Mutating a nanobody against a truncated hemoglobin

The starting design is a nanobody that sits against the helices of the group 1 truncated hemoglobin from Stentor coeruleus. All structures and binding effects here come from computation, and none has been checked by experiment.

Target: MSVFERVGGTPAVTALIDNFYVKIMASPLVTPTFAGRDIAAIKAHSVAYFSSALGSGVAYEGRTILQSHTGLGVTEEQYNAVAAMLVATMNEMNIPADIQDAIVGVATSIKAEIVGH

Starting nanobody: QVQLQESGGGLVQAGGSLRLSCAASGSKTRFRYMGWYRQAPGKEREQVAGISRSGITLYADSVKGRFTISRDNDTVYLQMNSLKPEDTAVYYCAAFQYYRRDGVSLDIYWGQGTQVTVSS

This is the structural model for those sequences.
Amino acid sequence: MSVFERVGGTPAVTALIDNFYVKIMASPLVTPTFAGRDIAAIKAHSVAYFSSALGSGVAYEGRTILQSHTGLGVTEEQYNAVAAMLVATMNEMNIPADIQDAIVGVATSIKAEIVGH
Amino acid sequence: QVQLQESGGGLVQAGGSLRLSCAASGSKTRFRYMGWYRQAPGKEREQVAGISRSGITLYADSVKGRFTISRDNDTVYLQMNSLKPEDTAVYYCAAFQYYRRDGVSLDIYWGQGTQVTVSS
Repeated sequence: MSVFERVGGTPAVTALIDNFYVKIMASPLVTPTFAGRDIAAIKAHSVAYFSSALGSGVAYEGRTILQSHTGLGVTEEQYNAVAAMLVATMNEMNIPADIQDAIVGVATSIKAEIVGH
Repeated sequence: QVQLQESGGGLVQAGGSLRLSCAASGSKTRFRYMGWYRQAPGKEREQVAGISRSGITLYADSVKGRFTISRDNDTVYLQMNSLKPEDTAVYYCAAFQYYRRDGVSLDIYWGQGTQVTVSS
């Protein structure tokens, strides 16, 4: 059974991303990076990316992580703050710790393509 | 100081098998997630497989059913079966640690890589 199925499939990943973005949009450290952007579209791409990475069986067909973050100037401090928000969201949703580790692993594996571009 | 050492790469014929190993040292607590990544010339590095501290596994679609990741504490293995020429790449081990202390700190450590070459 894939991590995607174990976490609860598309509804669960959508809820995770929705709750995660509530924290993001409340953070003065990171909200300027999102100024003028289509948040709903960003969330939809995030749901698709994480669903694919967790084993949904549906390929992610969007831009590469590097392509989507080039020109944003994301700092390591901003990235780590966002990671903390993801962990906090997963804790609030009572996602089991072993599933959280897999999700954090996915997020961490793309850090180099996000920070400093 | 955390250090990761890969081994087990080499030249193999298509349809053959290899087993990669990566020993991580220098951490007081077990890494929360470990994985194998690969990079072919001119391409971005991609995740091949990952495994959590509790044994939850992830696989790239391209290797599912052919590769198996496993873990013994902070030593991670990748059993690669039914190898294809498109599996040719440098394979990197990675280990991930995080904890909450005055904020979240995400630490990622990479090995130096081991070459896997699959000939037809």

Numbering is sequential along each chain, not an antibody scheme. Binder CDR1 forms a salt bridge from Arg32 to target Asp101, CDR2 lies against target Val3, Leu54, Asp98 and Ala102, and CDR3 reaches across target Ala83, Val104 and Thr108. Each variant is built on the incumbent, the best design so far, and compared with it. Mutations are always in the binder.

1. Tyrosine 33 in CDR1 goes to phenylalanine, and leucine 58 in CDR2 to phenylalanine. The tyrosine touches target Ala102 and Gly105, the leucine target Val3, Leu54 and Ala102. The pair is predicted to be damaging. No reliable pose emerges, so the lost hydroxyl and the added bulk cannot be judged separately.

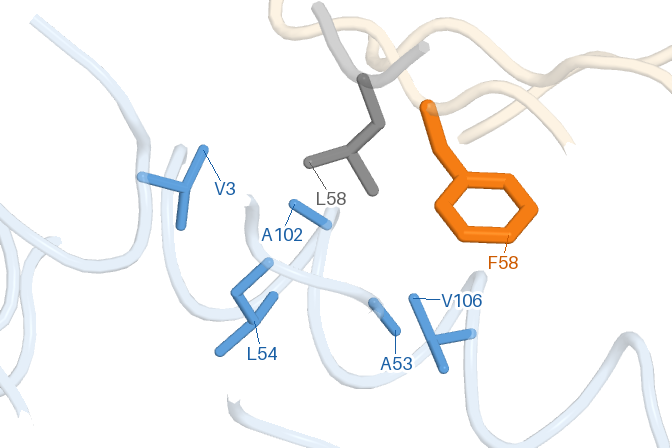
Leucine 58 to phenylalanine near target Val3, Leu54 and Ala102, with the old side chain gray, the new one orange and target residues blue. In every panel, a dashed line is a polar contact in that particular model; a bond that most other predictions lack is treated as absent in the text.

2. This variant changes isoleucine 56 to arginine and leucine 58 to glutamine. These CDR2 residues rest on target Asp98 and on the target's Val3/Leu54 patch, respectively. The calculation disfavors it. Again the placement is uncertain, though polar groups plausibly suit that greasy patch poorly.

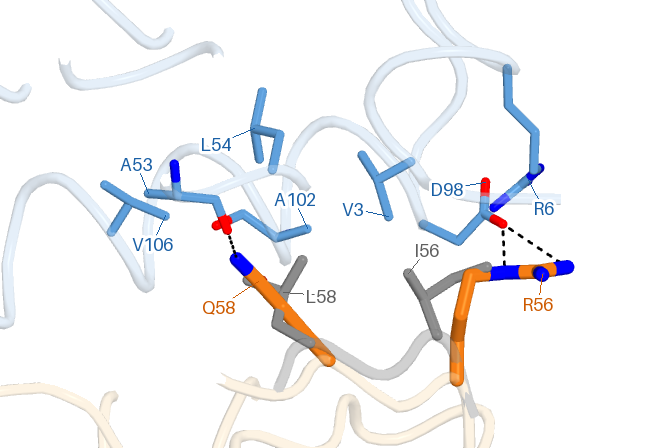
Isoleucine 56 to arginine and leucine 58 to glutamine, near target Val3, Leu54 and Asp98.

3. Next is glycine 103 to proline, at a CDR3 position with no consistent target contact. It comes out ahead in the prediction and becomes the incumbent. The proline makes no lasting contact either, so the benefit may come from stiffening the loop.

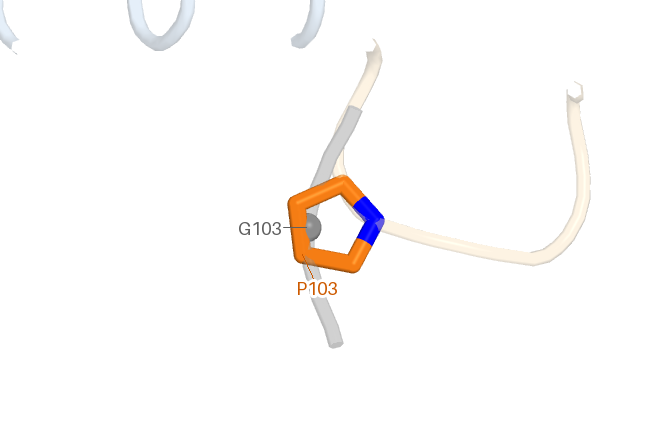
Glycine 103 to proline, with no target residue close enough to draw.

4. Two CDR3 mutations come together: phenylalanine 96 to leucine and isoleucine 108 to phenylalanine. The old phenylalanine touches target Thr108 and Ser109, the isoleucine target Thr108 and Lys111. The predicted effect is strongly positive, and both are kept. Binder Leu96 meets target Val104, while the new ring covers target Gly105, Thr108 and Ser109. An aromatic face may fit well where glycine leaves the helix open, but neither mutation can claim the gain alone.

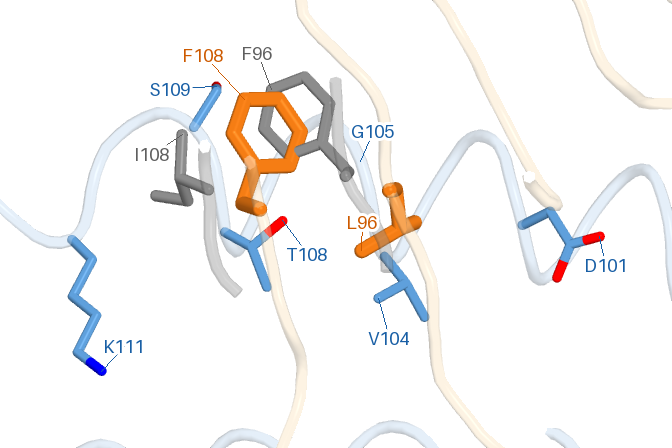
Phenylalanine 96 to leucine and isoleucine 108 to phenylalanine, near target Val104, Gly105, Thr108 and Ser109.

5. Leucine 58, now against target Val3 and Leu54, goes to isoleucine. The mutation is predicted to be tolerated, with no real gain, so leucine stays. Isoleucine keeps both contacts, suggesting that either aliphatic shape serves here.

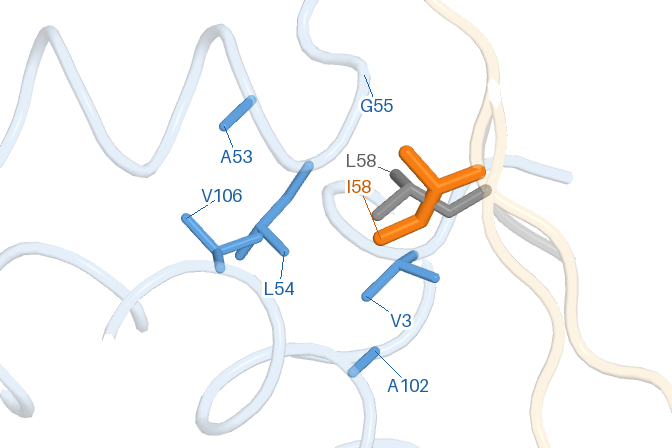
Leucine 58 to isoleucine beside target Val3 and Leu54.

6. The mutation is isoleucine 56 to leucine, where the old side chain touches target Arg6, Asp98 and Ile99. It is favored by the calculation and carried forward. Leucine retains those neighbors and adds target Val3, probably because branching farther from the backbone extends its reach.

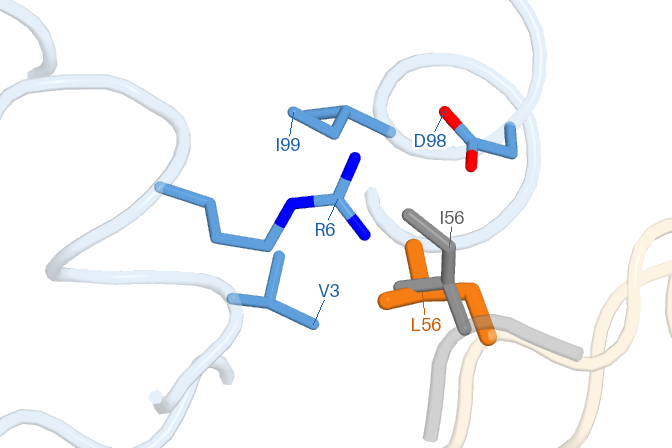
Isoleucine 56 to leucine among target Val3, Arg6, Asp98 and Ile99.

7. In CDR3, tyrosine 98 goes to tryptophan. The tyrosine lies against target Val87, Asp101 and Val104 and hydrogen bonds to that aspartate. This is predicted to weaken binding. Tryptophan keeps the bond and both valines but no longer packs against the aspartate, and binder Arg100 loses its backbone hydrogen bond to target Asn91. The larger ring may displace the loop.

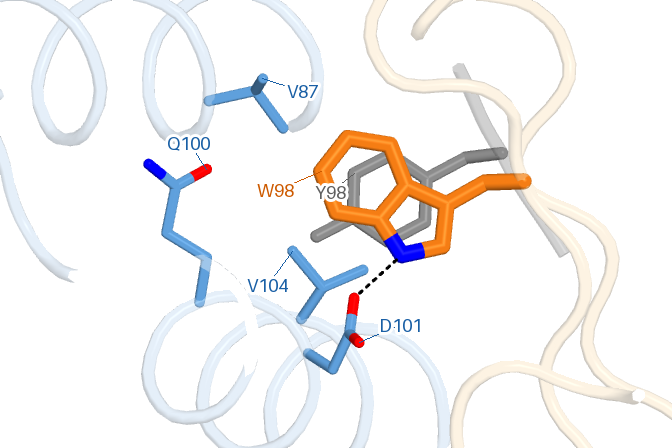
Tyrosine 98 to tryptophan near target Val87, Asp101 and Val104.

8. Here leucine 58 to glutamate accompanies phenylalanine 108 to tyrosine. The leucine touches target Val3 and Leu54, the phenylalanine target Gly105, Thr108 and Ser109. The variant comes out behind in the prediction. Both replacements keep those contacts, and tyrosine adds a hydrogen bond to the backbone of target Gly105. A charge against hydrophobic residues is the likelier liability.

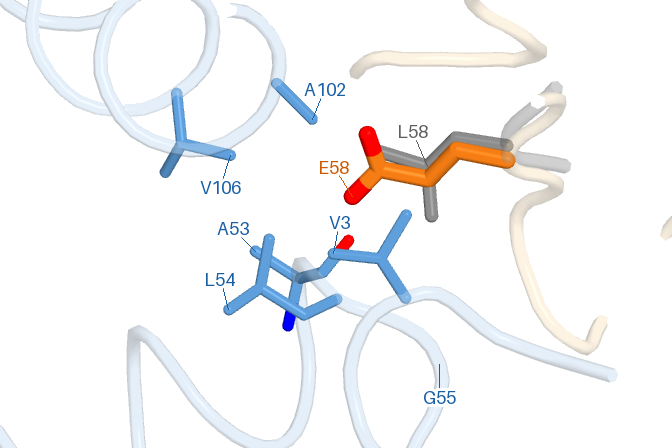
Leucine 58 to glutamate beside target Val3 and Leu54.

9. CDR3 takes arginine 100 to glycine and leucine 106 to glycine. The arginine now hydrogen bonds to target Asn91 and Gln100, and the leucine touches target Ala83, Val104 and Thr108. The predicted effect is negative. Neither glycine holds a contact, and binder Tyr98 loses its packing too, as might happen if the whole loop loosens.

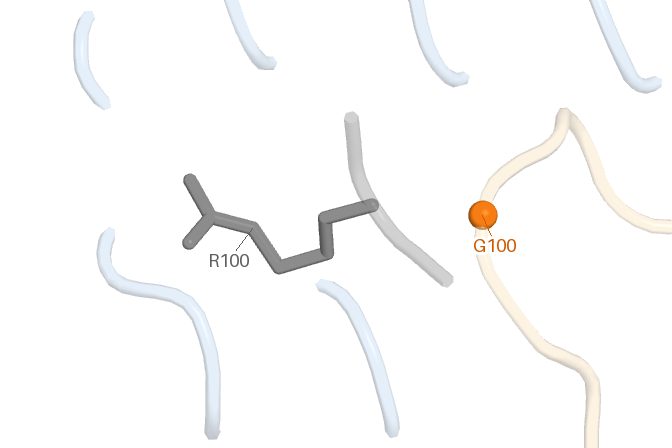
Arginine 100 to glycine, with the old binder laid onto the new pose and no target residue close enough to draw.

10. Leucine 106 to glutamine alters only the side chain resting on target Ala83, Val104 and Thr108. The prediction is essentially unchanged, and the incumbent stands. Glutamine gives up target Thr108 but hydrogen bonds to the backbone of target Ala83, apparently an even trade.

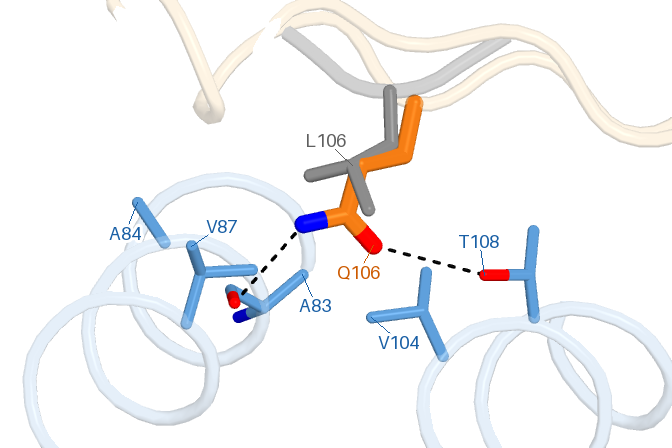
Leucine 106 to glutamine near target Ala83, Val104 and Thr108.

11. Leucine 58 to glutamate now comes alone, replacing the contact with target Val3 and Leu54. It is predicted to be severely damaging. Only the contact with target Val3 survives, which fits a carboxylate being costly on a nonpolar patch. The milder loss in variant 8 hints that binder Tyr108 partly compensated there.

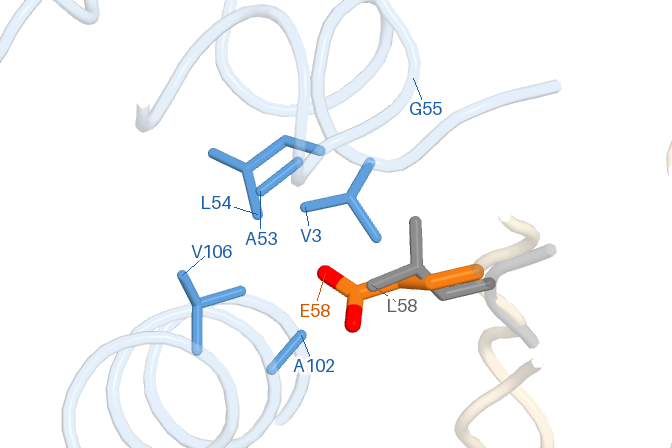
Leucine 58 to glutamate, with target Val3, Leu54 and Ala102 drawn.

12. This variant pairs tyrosine 33 to histidine with leucine 56 to isoleucine. The tyrosine covers target Asp101, Ala102 and Gly105, the leucine target Val3, Arg6, Asp98 and Ile99. The calculation strongly disfavors it. The pose shifts, leaving histidine with only target Gly105 and isoleucine with target Asp98 and Ala102. Undoing variant 6 probably contributes, and the smaller ring may add to the cost.

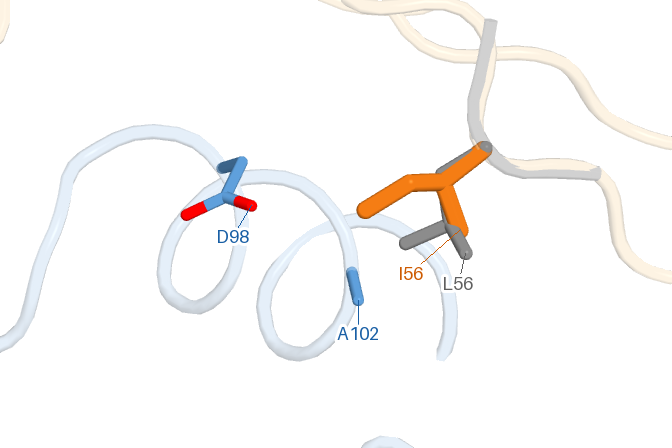
Leucine 56 to isoleucine near target Asp98 and Ala102, with the old binder laid onto the new pose.

13. Leucine 96, which touches target Val104, goes to isoleucine. The variant falls far behind in the prediction. Isoleucine keeps that contact and adds target Thr108, yet binder Ser52 and Ser54 lose target Asp98, and binder Gln47 loses its hydrogen bond to the backbone of target Ala53. Branching next to the backbone may disturb how the nanobody seats.

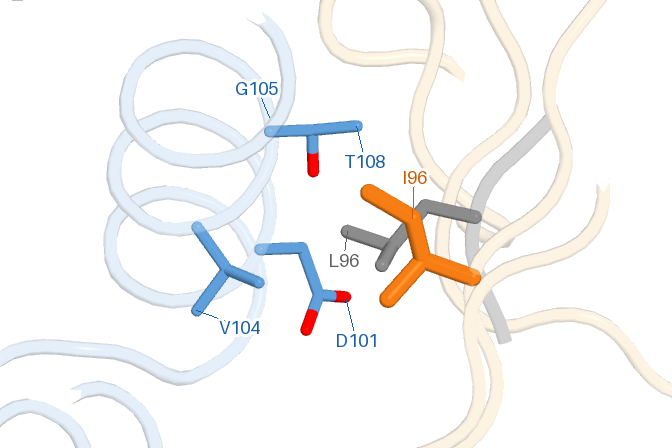
Leucine 96 to isoleucine near target Val104 and Thr108.

14. Proline 103, which by now rests on target Ala84 and Val87, goes to aspartate. The calculation disfavors the change. Aspartate makes no stable contact, and binder Tyr98 loses some packing. Lost rigidity and a charge near nonpolar residues are both plausible causes.

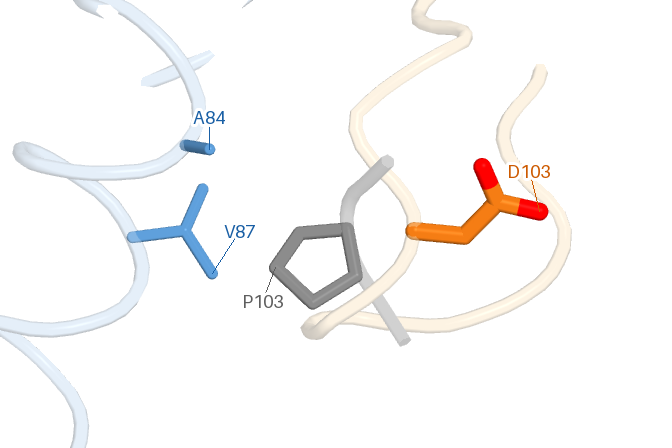
Proline 103 to aspartate near target Ala84 and Val87.

15. The mutations are arginine 100 to leucine and phenylalanine 108 to histidine. The arginine bonds to target Asn91 and Gln100, and the ring spans target Gly105, Thr108 and Ser109. Together they are predicted to weaken binding. Leucine touches only target Val87, while histidine hydrogen bonds to target Thr108 but leaves Gly105. Either the missing arginine bonds or the reduced coverage could be responsible.

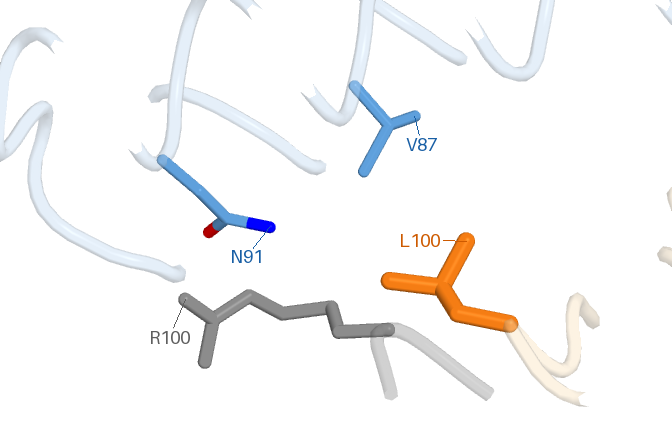
Arginine 100 to leucine near target Val87 and Asn91, with the old binder laid onto the new pose.

16. Serine 52 to threonine in CDR2 joins tyrosine 98 to isoleucine. The serine touches target Asp98, and the tyrosine packs against target Val87, Asp101 and Val104, hydrogen bonding to the aspartate. The pair is predicted to be advantageous and is kept. Threonine meets target Ala102, and isoleucine retains target Asp101 and Val104 without the hydrogen bond. Binder Arg100 trades target Asn91 for a salt bridge to target Asp101. The smaller isoleucine may make room for this, though the two mutations are not separated.

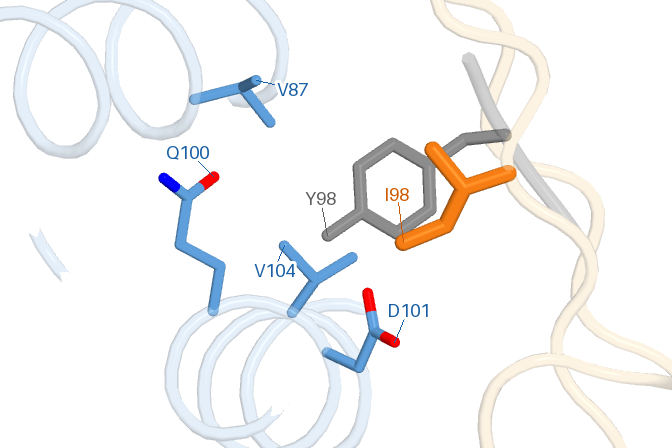
Tyrosine 98 to isoleucine near target Val87, Asp101 and Val104.

Variant 16 is the best design overall, carrying binder Thr52, Leu56, Leu96, Ile98, Pro103 and Phe108. It comes out far ahead of the start in the prediction, with a confidently modeled interface.

Final nanobody: QVQLQESGGGLVQAGGSLRLSCAASGSKTRFRYMGWYRQAPGKEREQVAGITRSGLTLYADSVKGRFTISRDNDTVYLQMNSLKPEDTAVYYCAALQIYRRDPVSLDFYWGQGTQVTVSS

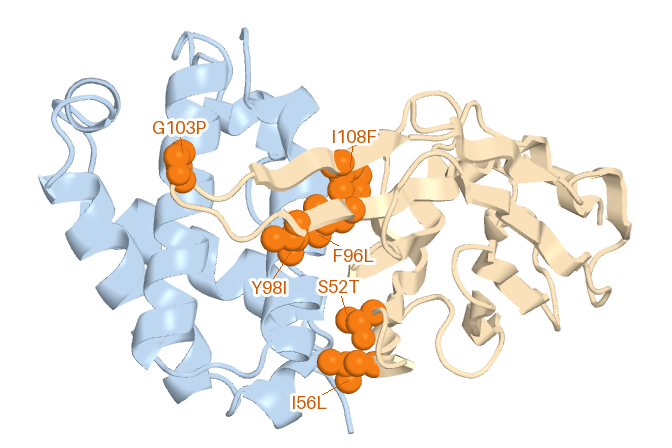
The whole final complex, with the target pale blue, the binder pale orange and side chains that differ from the start as orange spheres.

For this target, the predictions favor aliphatic side chains over the target's Val3/Leu54 patch: leucine at binder position 56, and leucine or isoleucine at 58. Along the target helix from Asp101 to Ser109, they favor binder Leu96 together with Phe108, and Ile98 together with Thr52. Binder Arg32 and Arg100 pair with target Asp101, binder Tyr33 covers target Ala102 and Gly105, and proline suits binder position 103. Binder position 106 accepts leucine or glutamine.

In the binder, the predictions argue most strongly against glutamate at 58, isoleucine at 96, and His33 combined with Ile56. They also disfavor tryptophan at 98, aspartate at 103, and stripping positions 100 and 106 to glycine together.